# Mutating a helical minibinder against a PilZ domain-containing protein

The starting design was an 87-residue minibinder that laid its first and third helices against the strands and loops of a PilZ domain-containing protein.

Target sequence: MIEKRAAQRHRVFKGGTITFESSGISCTVRNMSAGGAAIDLDTPVTLPQSFTLSIARDDFVRNCRTVWRSDKRVGLAFVQ

Starting binder: SEEERRLIDRVQDRQMDAMEPFRAAMENPDEDAYARLRRRLMRILRRILAGLPEELRERYRDRLYSVVMEAHDSFVANAREAQAEAQ

Folding the sequences together gives this model.
Amino acid sequence: MIEKRAAQRHRVFKGGTITFESSGISCTVRNMSAGGAAIDLDTPVTLPQSFTLSIARDDFVRNCRTVWRSDKRVGLAFVQ
Amino acid sequence: SEEERRLIDRVQDRQMDAMEPFRAAMENPDEDAYARLRRRLMRILRRILAGLPEELRERYRDRLYSVVMEAHDSFVANAREAQAEAQ
């Protein structure tokens, strides 16, 4: 049963970029797990359901979909 | 304010952890799953509010409720959209 308070997520606090429709938007990646991440956006922009998250410092690029959003935070899931 | 920011961050970290098990349900969601998520999120909110001094609880209750409900409602909308696209 899912009883643990500690998630599989790890705090990272890294700069990242969200890419969709030829646009790039800066974000802060707050935490990550094998299946997803939480990011903060400083720009009041509407994200499409699908987009790419990249973290250049880590040579990390993944296709994502939005799971939830509230205030400046977006919960996303990695696809593929 | 920094006080408000810290409270919102605390709520959202707890929301993220609580929503993780329900993320998998996006592939095959149902209304019972959505109701269980809502109840869990409300429990988190109530616990955080109960831990605050009365002054802060009254000051931030509505804002924190909105943060929680925005996350819940967007989750449900995204799940329903994903389900509809798969049909």

Every structure and outcome described here was computed, and none was measured in an assay.

The binder's M16, M19, A71 and S74 gathered around the target's W68. Helix 3 followed the target's V67 to S70, hydrogen bonding to the backbone. At the edge, the binder's D9 and D13 met the target's R73, while its R5 and R63 paired with the target's D71.

Each candidate was made from, and compared with, the best design so far, called the parent.

## F75P

The binder's F75, in helix 3, rested against the target's V67. With proline there, the candidate ranked far lower than the parent, and the model could not place it reliably. Proline lacks the amide hydrogen that a helix needs, so it probably distorted this stretch as well as removing an aromatic contact.

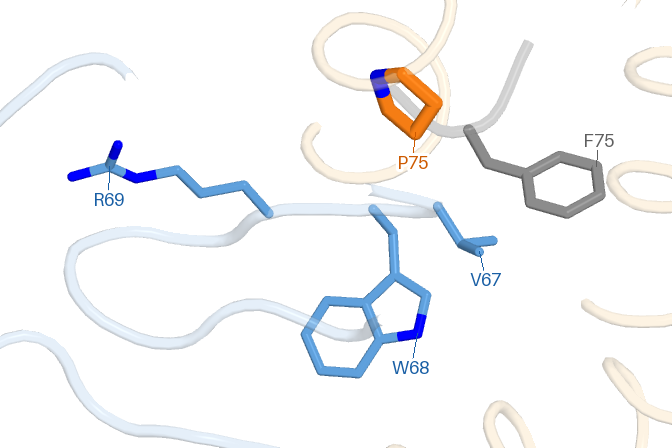
F75P beside the target's V67, W68 and R69, with the old side chain in gray, the new one in orange and target residues in blue. Dashes in these pictures mark polar contacts in a single prediction; the description keeps to bonds found in a majority of the models.

## R5D

Early in helix 1, the binder's R5 formed a salt bridge with the target's D71 and lay against K72, despite their like charges. Aspartate was predicted to weaken binding. It only grazed the target's R73, and the binder's D13 lost its salt bridges to the target's R30 and R73. Putting an acid near the acidic D71 may have shifted the helix.

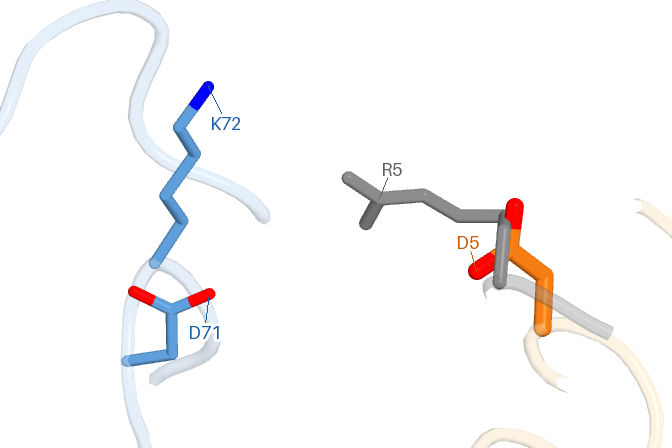
R5D with the target's D71 and K72.

## E70Q and F75W

Both mutations fell in helix 3, where E70 hydrogen bonded to the target's S70 and the backbone of D71, and F75 touched the target's V67. The pair scored below the parent. Glutamine held on to S70 but not D71, tryptophan still met V67, and the binder's R5 let go of the target. The larger ring may have altered how the helices sat, though neither mutation was tested alone.

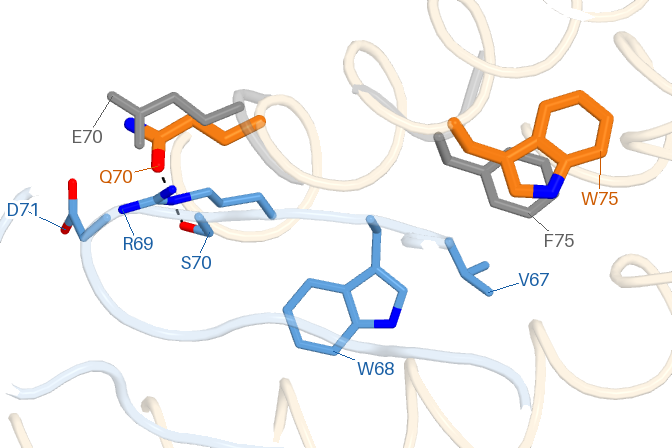
E70Q and F75W along the target's V67 to D71.

## M26W and S74D

The binder's loop residue M26 touched the target's V67, while S74 in helix 3 lay against the target's W68 and hydrogen bonded to the backbone of R69. By the model, this candidate was much less likely to bind. Both replacements kept those contacts, which therefore explain little. Burying a carboxylate against a tryptophan and a strand backbone could be costly, but the added bulk at 26 may also have mattered.

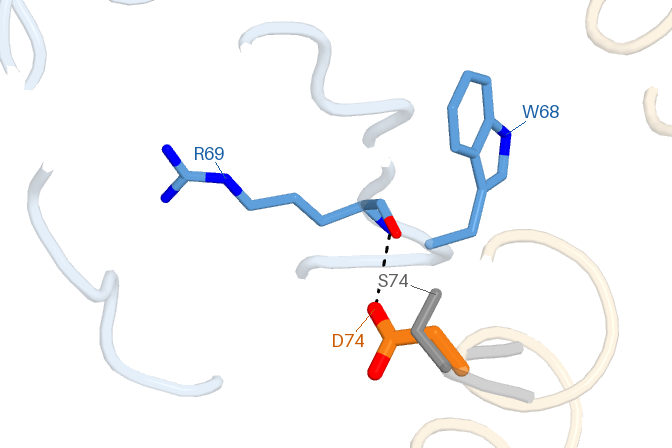
S74D next to the target's W68 and R69.

## M26G and V76A

This candidate shortened the binder's M26, which met the target's V67, and V76 in helix 3, which had no lasting contact with the target. It ranked lower than the parent. Neither new residue engaged the target, and the binder's E81 left the target's Q49. Lost packing, a looser loop or reduced support within the binder could each have contributed.

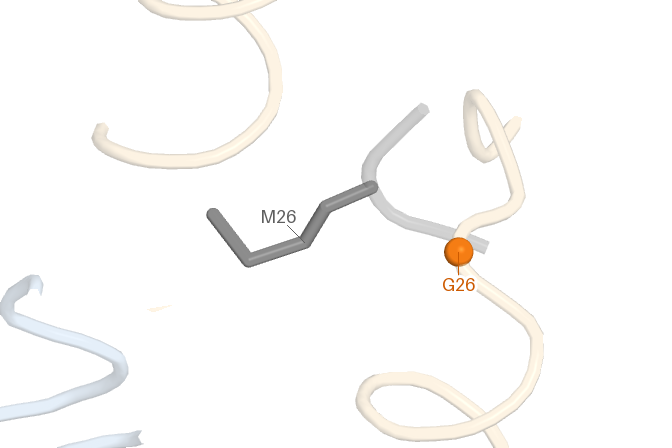
M26G, with the old binder laid onto the new pose and no target residue near enough to draw.

## R5H and S74F

Here the binder's R5, partner of the target's D71, became histidine, and S74, tucked against the target's W68 and R69, became phenylalanine. Together they were predicted to weaken binding greatly. Histidine made no persistent contact. Phenylalanine spread across the target's T66 to R69 but lost the backbone hydrogen bond, and the binder's D13 parted from the target's R73. The ring may have been too large for so close an approach, although its effect cannot be separated from the loss of R5.

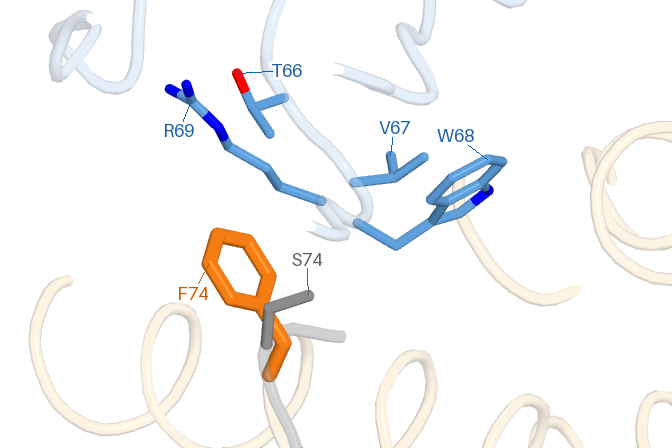
S74F against the target's T66, V67, W68 and R69.

## Q12M

The binder's Q12, in helix 1, hydrogen bonded to the backbone of the target's S70 and leaned on R73. Methionine scored below the parent. It gave up the hydrogen bond and packed against the target's W68 and R73. Perhaps this flexible side chain did not fit snugly enough to repay the exchange.

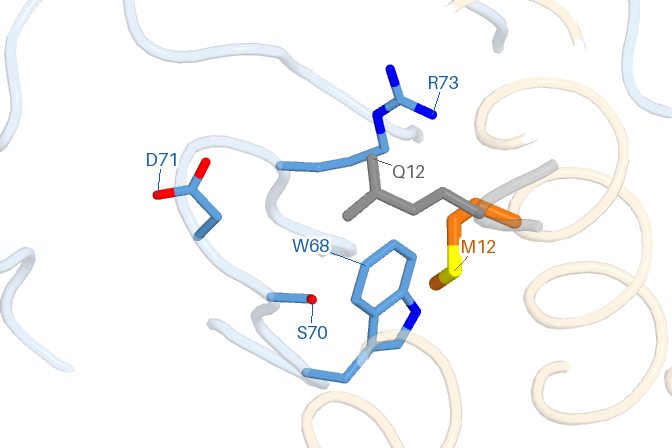
Q12M among the target's W68, S70, D71 and R73.

## E70T

This mutation shortened the binder's E70, which hydrogen bonded to the target's S70 and D71. The candidate ranked about level with the parent and was not carried forward. Threonine still touched S70 but formed no hydrogen bond. The glutamate's polar contacts thus seemed dispensable, which also made the lost D71 bond an unlikely explanation for the E70Q and F75W result.

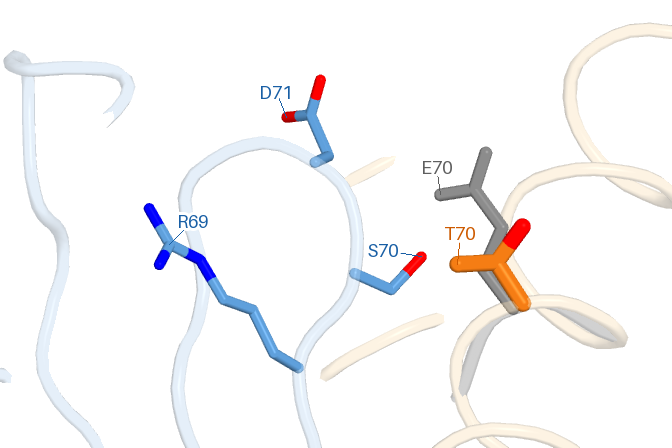
E70T beside the target's R69, S70 and D71.

## Q12S

Serine replaced the binder's Q12, which reached the target's S70 backbone and R73. The model judged it less likely to bind than the parent. Serine hydrogen bonded to R73 but no longer reached S70, and the binder's R5 came away from the target's D71 and K72. So short a side chain probably left the site underfilled.

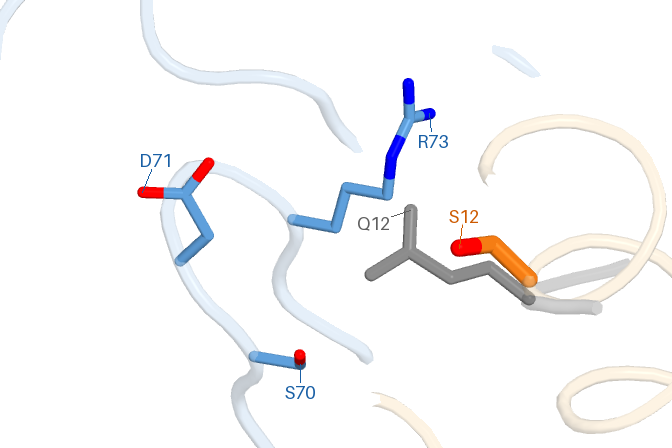
Q12S near the target's S70, D71 and R73.

## D9V and E81M

In helix 1, D9 formed a salt bridge with the target's R73, and in helix 3, E81 touched the target's Q49. Making both nonpolar was predicted to weaken binding. Methionine kept the Q49 contact, but valine merely brushed R73. Salt bridges from the binder's R5 to the target's D71 and from its D13 to the target's R30 also disappeared. Losing the charge at 9 is the likelier cause, though it was not isolated.

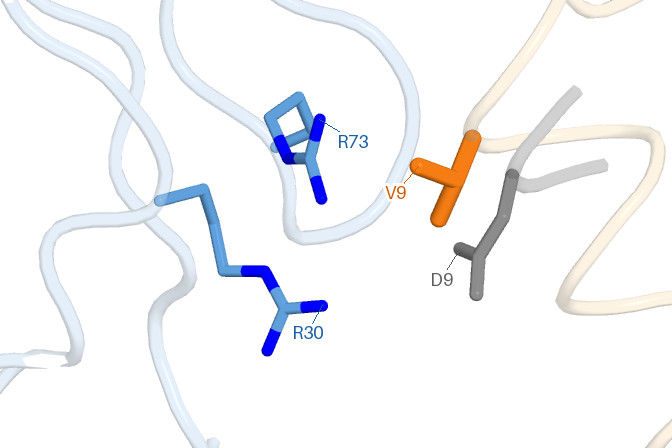
D9V facing the target's R30 and R73.

## E70Y and A71V

These neighbors in helix 3 faced the target closely, E70 at its S70 and D71, and A71 at its W68. Enlarging both sent the candidate far below the parent in rank, with no dependable placement on the target. Crowding is a plausible reason, since valine adds a branch where only a methyl had sat and tyrosine adds a ring. Either could have been responsible.

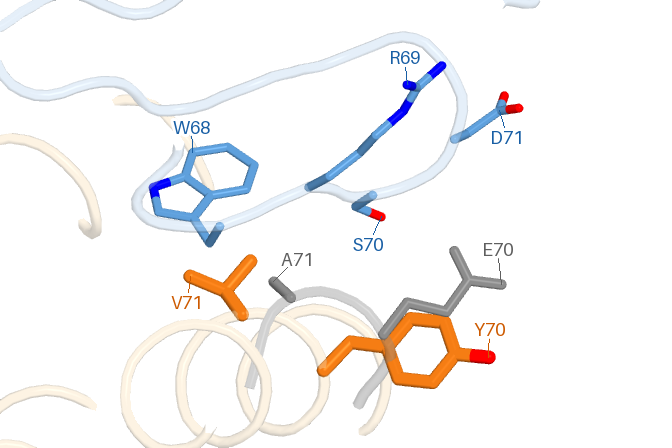
E70Y and A71V alongside the target's W68 to D71.

## Q12H and D17I

Both mutations lay in helix 1, where Q12 contacted the target's S70 and R73 and D17 had no regular partner. The candidate scored about the same as the parent, which was retained. Histidine preserved the bond to the S70 backbone, added one to its side chain and still leaned on R73, while isoleucine stayed clear of the target. Histidine apparently stood in for glutamine, unless the mutations offset each other.

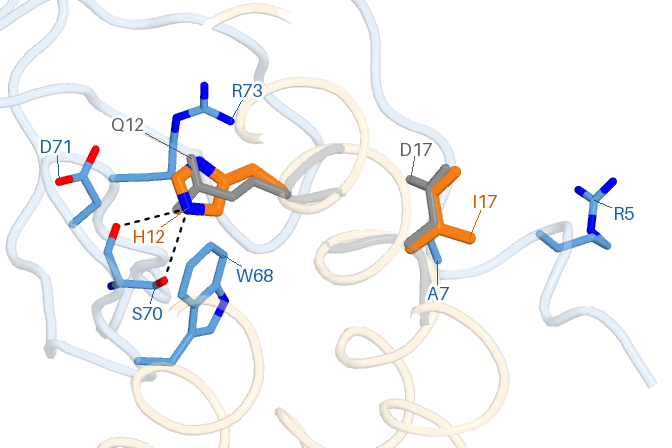
Q12H and D17I with the target's R5, A7, W68, S70, D71 and R73.

## D9E

The binder's D9, paired with the target's R73, was lengthened by one methylene. This ranked lower than the parent. Glutamate bridged to both R30 and R73 of the target, but the binder's R5 lost its hold on the target's D71 and K72. Since the charge was unchanged, length probably mattered, with the longer acid nudging the start of helix 1 out of place.

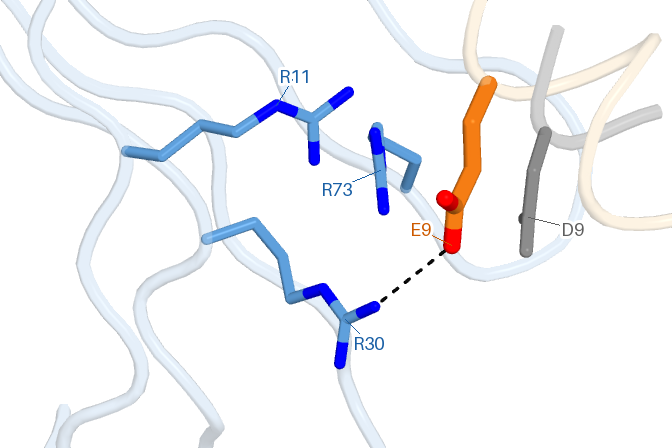
D9E with the target's R11, R30 and R73.

## M16H

In the middle of helix 1, M16 packed against the target's R9, A37, A38 and W68. Histidine was predicted to strengthen binding, and this candidate became the parent. The ring kept the packing on R9, A38 and W68 and added a hydrogen bond to R9, although the binder's M26 slipped off the target's V67. A flat, polar ring may suit a site bordered by both tryptophan and arginine better than methionine does.

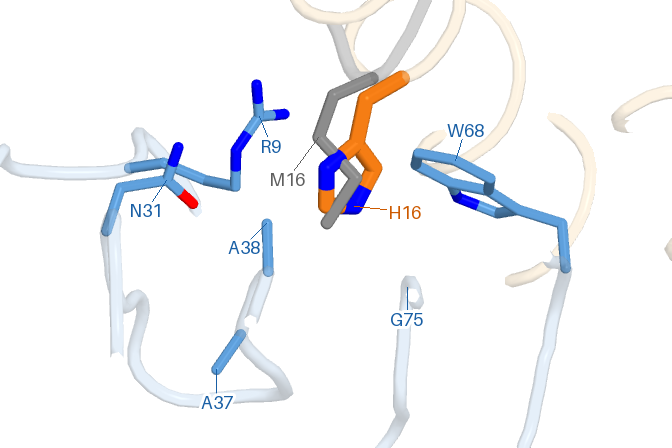
M16H among the target's R9, N31, A37, A38, W68 and G75.

## R14H

The binder's R14, in helix 1, made no sustained contact with the target. Histidine left predicted binding essentially unchanged and was not kept. It did not engage the target either, as would be expected of a position outside the interface.

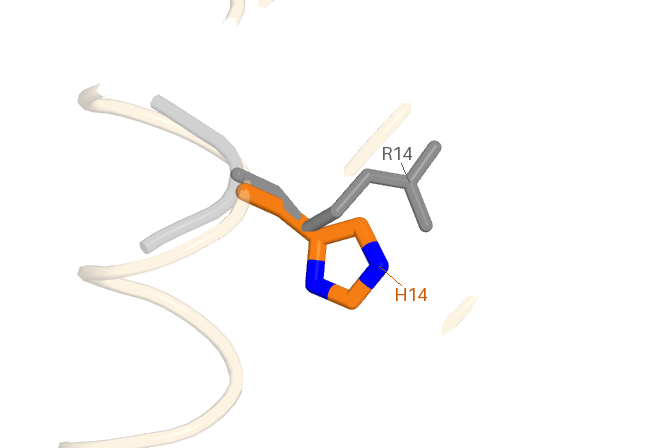
R14H, with no target residue close enough to be shown.

## I8Q and D9L

In the parent's helix 1, I8 just grazed the target's D71, and D9 now formed salt bridges with both R30 and R73 of the target. The double mutation scored far below the parent and yielded no trustworthy pose. Leucine could not answer the arginines' charge, echoing the candidate with D9V, but glutamine at 8 may have shared the blame.

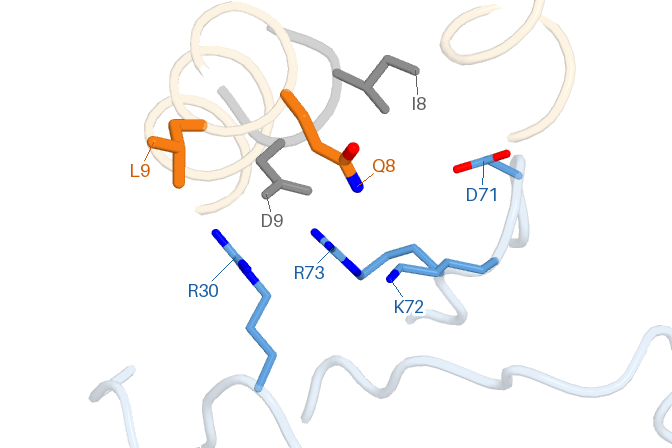
D9L and I8Q laid onto the earlier design's pose, with the target's R30, D71, K72 and R73.

## Q12L and Q15L

Leucine replaced two glutamines in helix 1: Q12, by now hydrogen bonded to the target's S70 backbone and R73, and Q15, which lightly touched the target's W68. By the model, this candidate was more likely to bind, and it became the parent. L12 packed against W68 and R73, while L15 had no settled contact. The binder's I8 also closed onto the target's D71, and its F75 onto W68.

Methionine at 12 had touched the same residues and scored below its own parent, so hydrophobicity alone is not the explanation. Leucine's shape, the presence of H16 or helix stabilization by L15 could each have made the difference.

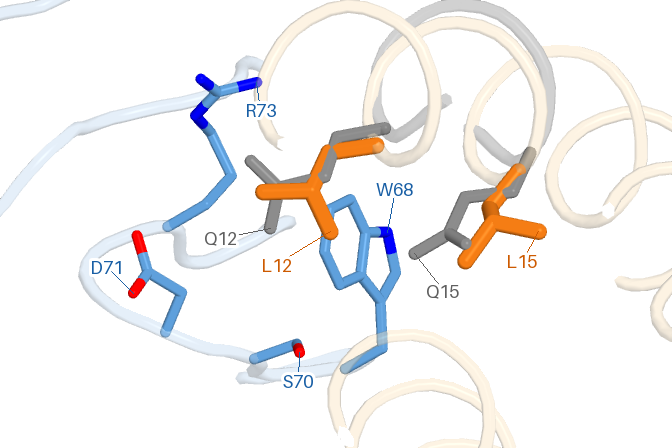
Q12L and Q15L near the target's W68, S70, D71 and R73.

## The final design and what the target wants

The best design carried M16H, Q12L and Q15L. It ranked far higher than the start, and its interface was predicted with confidence.

Final binder: SEEERRLIDRVLDRLHDAMEPFRAAMENPDEDAYARLRRRLMRILRRILAGLPEELRERYRDRLYSVVMEAHDSFVANAREAQAEAQ

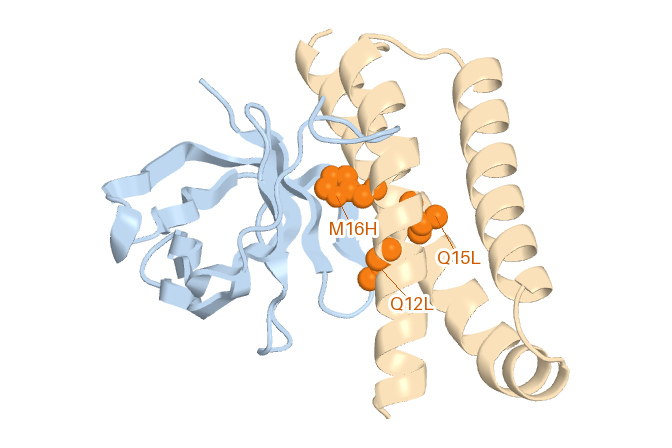
The whole final complex, with the target in pale blue, the binder in pale orange and side chains that differ from the start as orange spheres.

The predictions favor a binder that closely surrounds the target's W68, using L12, H16, M19, A71, S74 and F75. Histidine at 16 was the only gain traced to a single mutation. In the final model it packed against the target's R9 without the earlier hydrogen bond, while the binder's D17 formed a salt bridge to that arginine. Leucine at 12 was favored in the company of L15 and H16, whereas methionine and serine were disfavored in the starting design.

Along the target's T66 to S70, the predictions favor an unbroken helix 3, with small residues at 71 and 74, phenylalanine at 75, and hydrogen bonds to the target backbone from the binder's S74 and N78. At the charged edge, they favor aspartate at 9, alongside D13, facing the target's R73, and arginine at 5, alongside R63, facing the target's D71. Positions 14 and 70 tolerated histidine and threonine, respectively.

The changes to avoid are proline in helix 3, charge reversal at 5 and a longer acid at 9. Nonpolar residues at 9, replacement of M26, bulk at 70 and 71, and bulk or charge at 74 also look unfavorable, though these were tested only in pairs.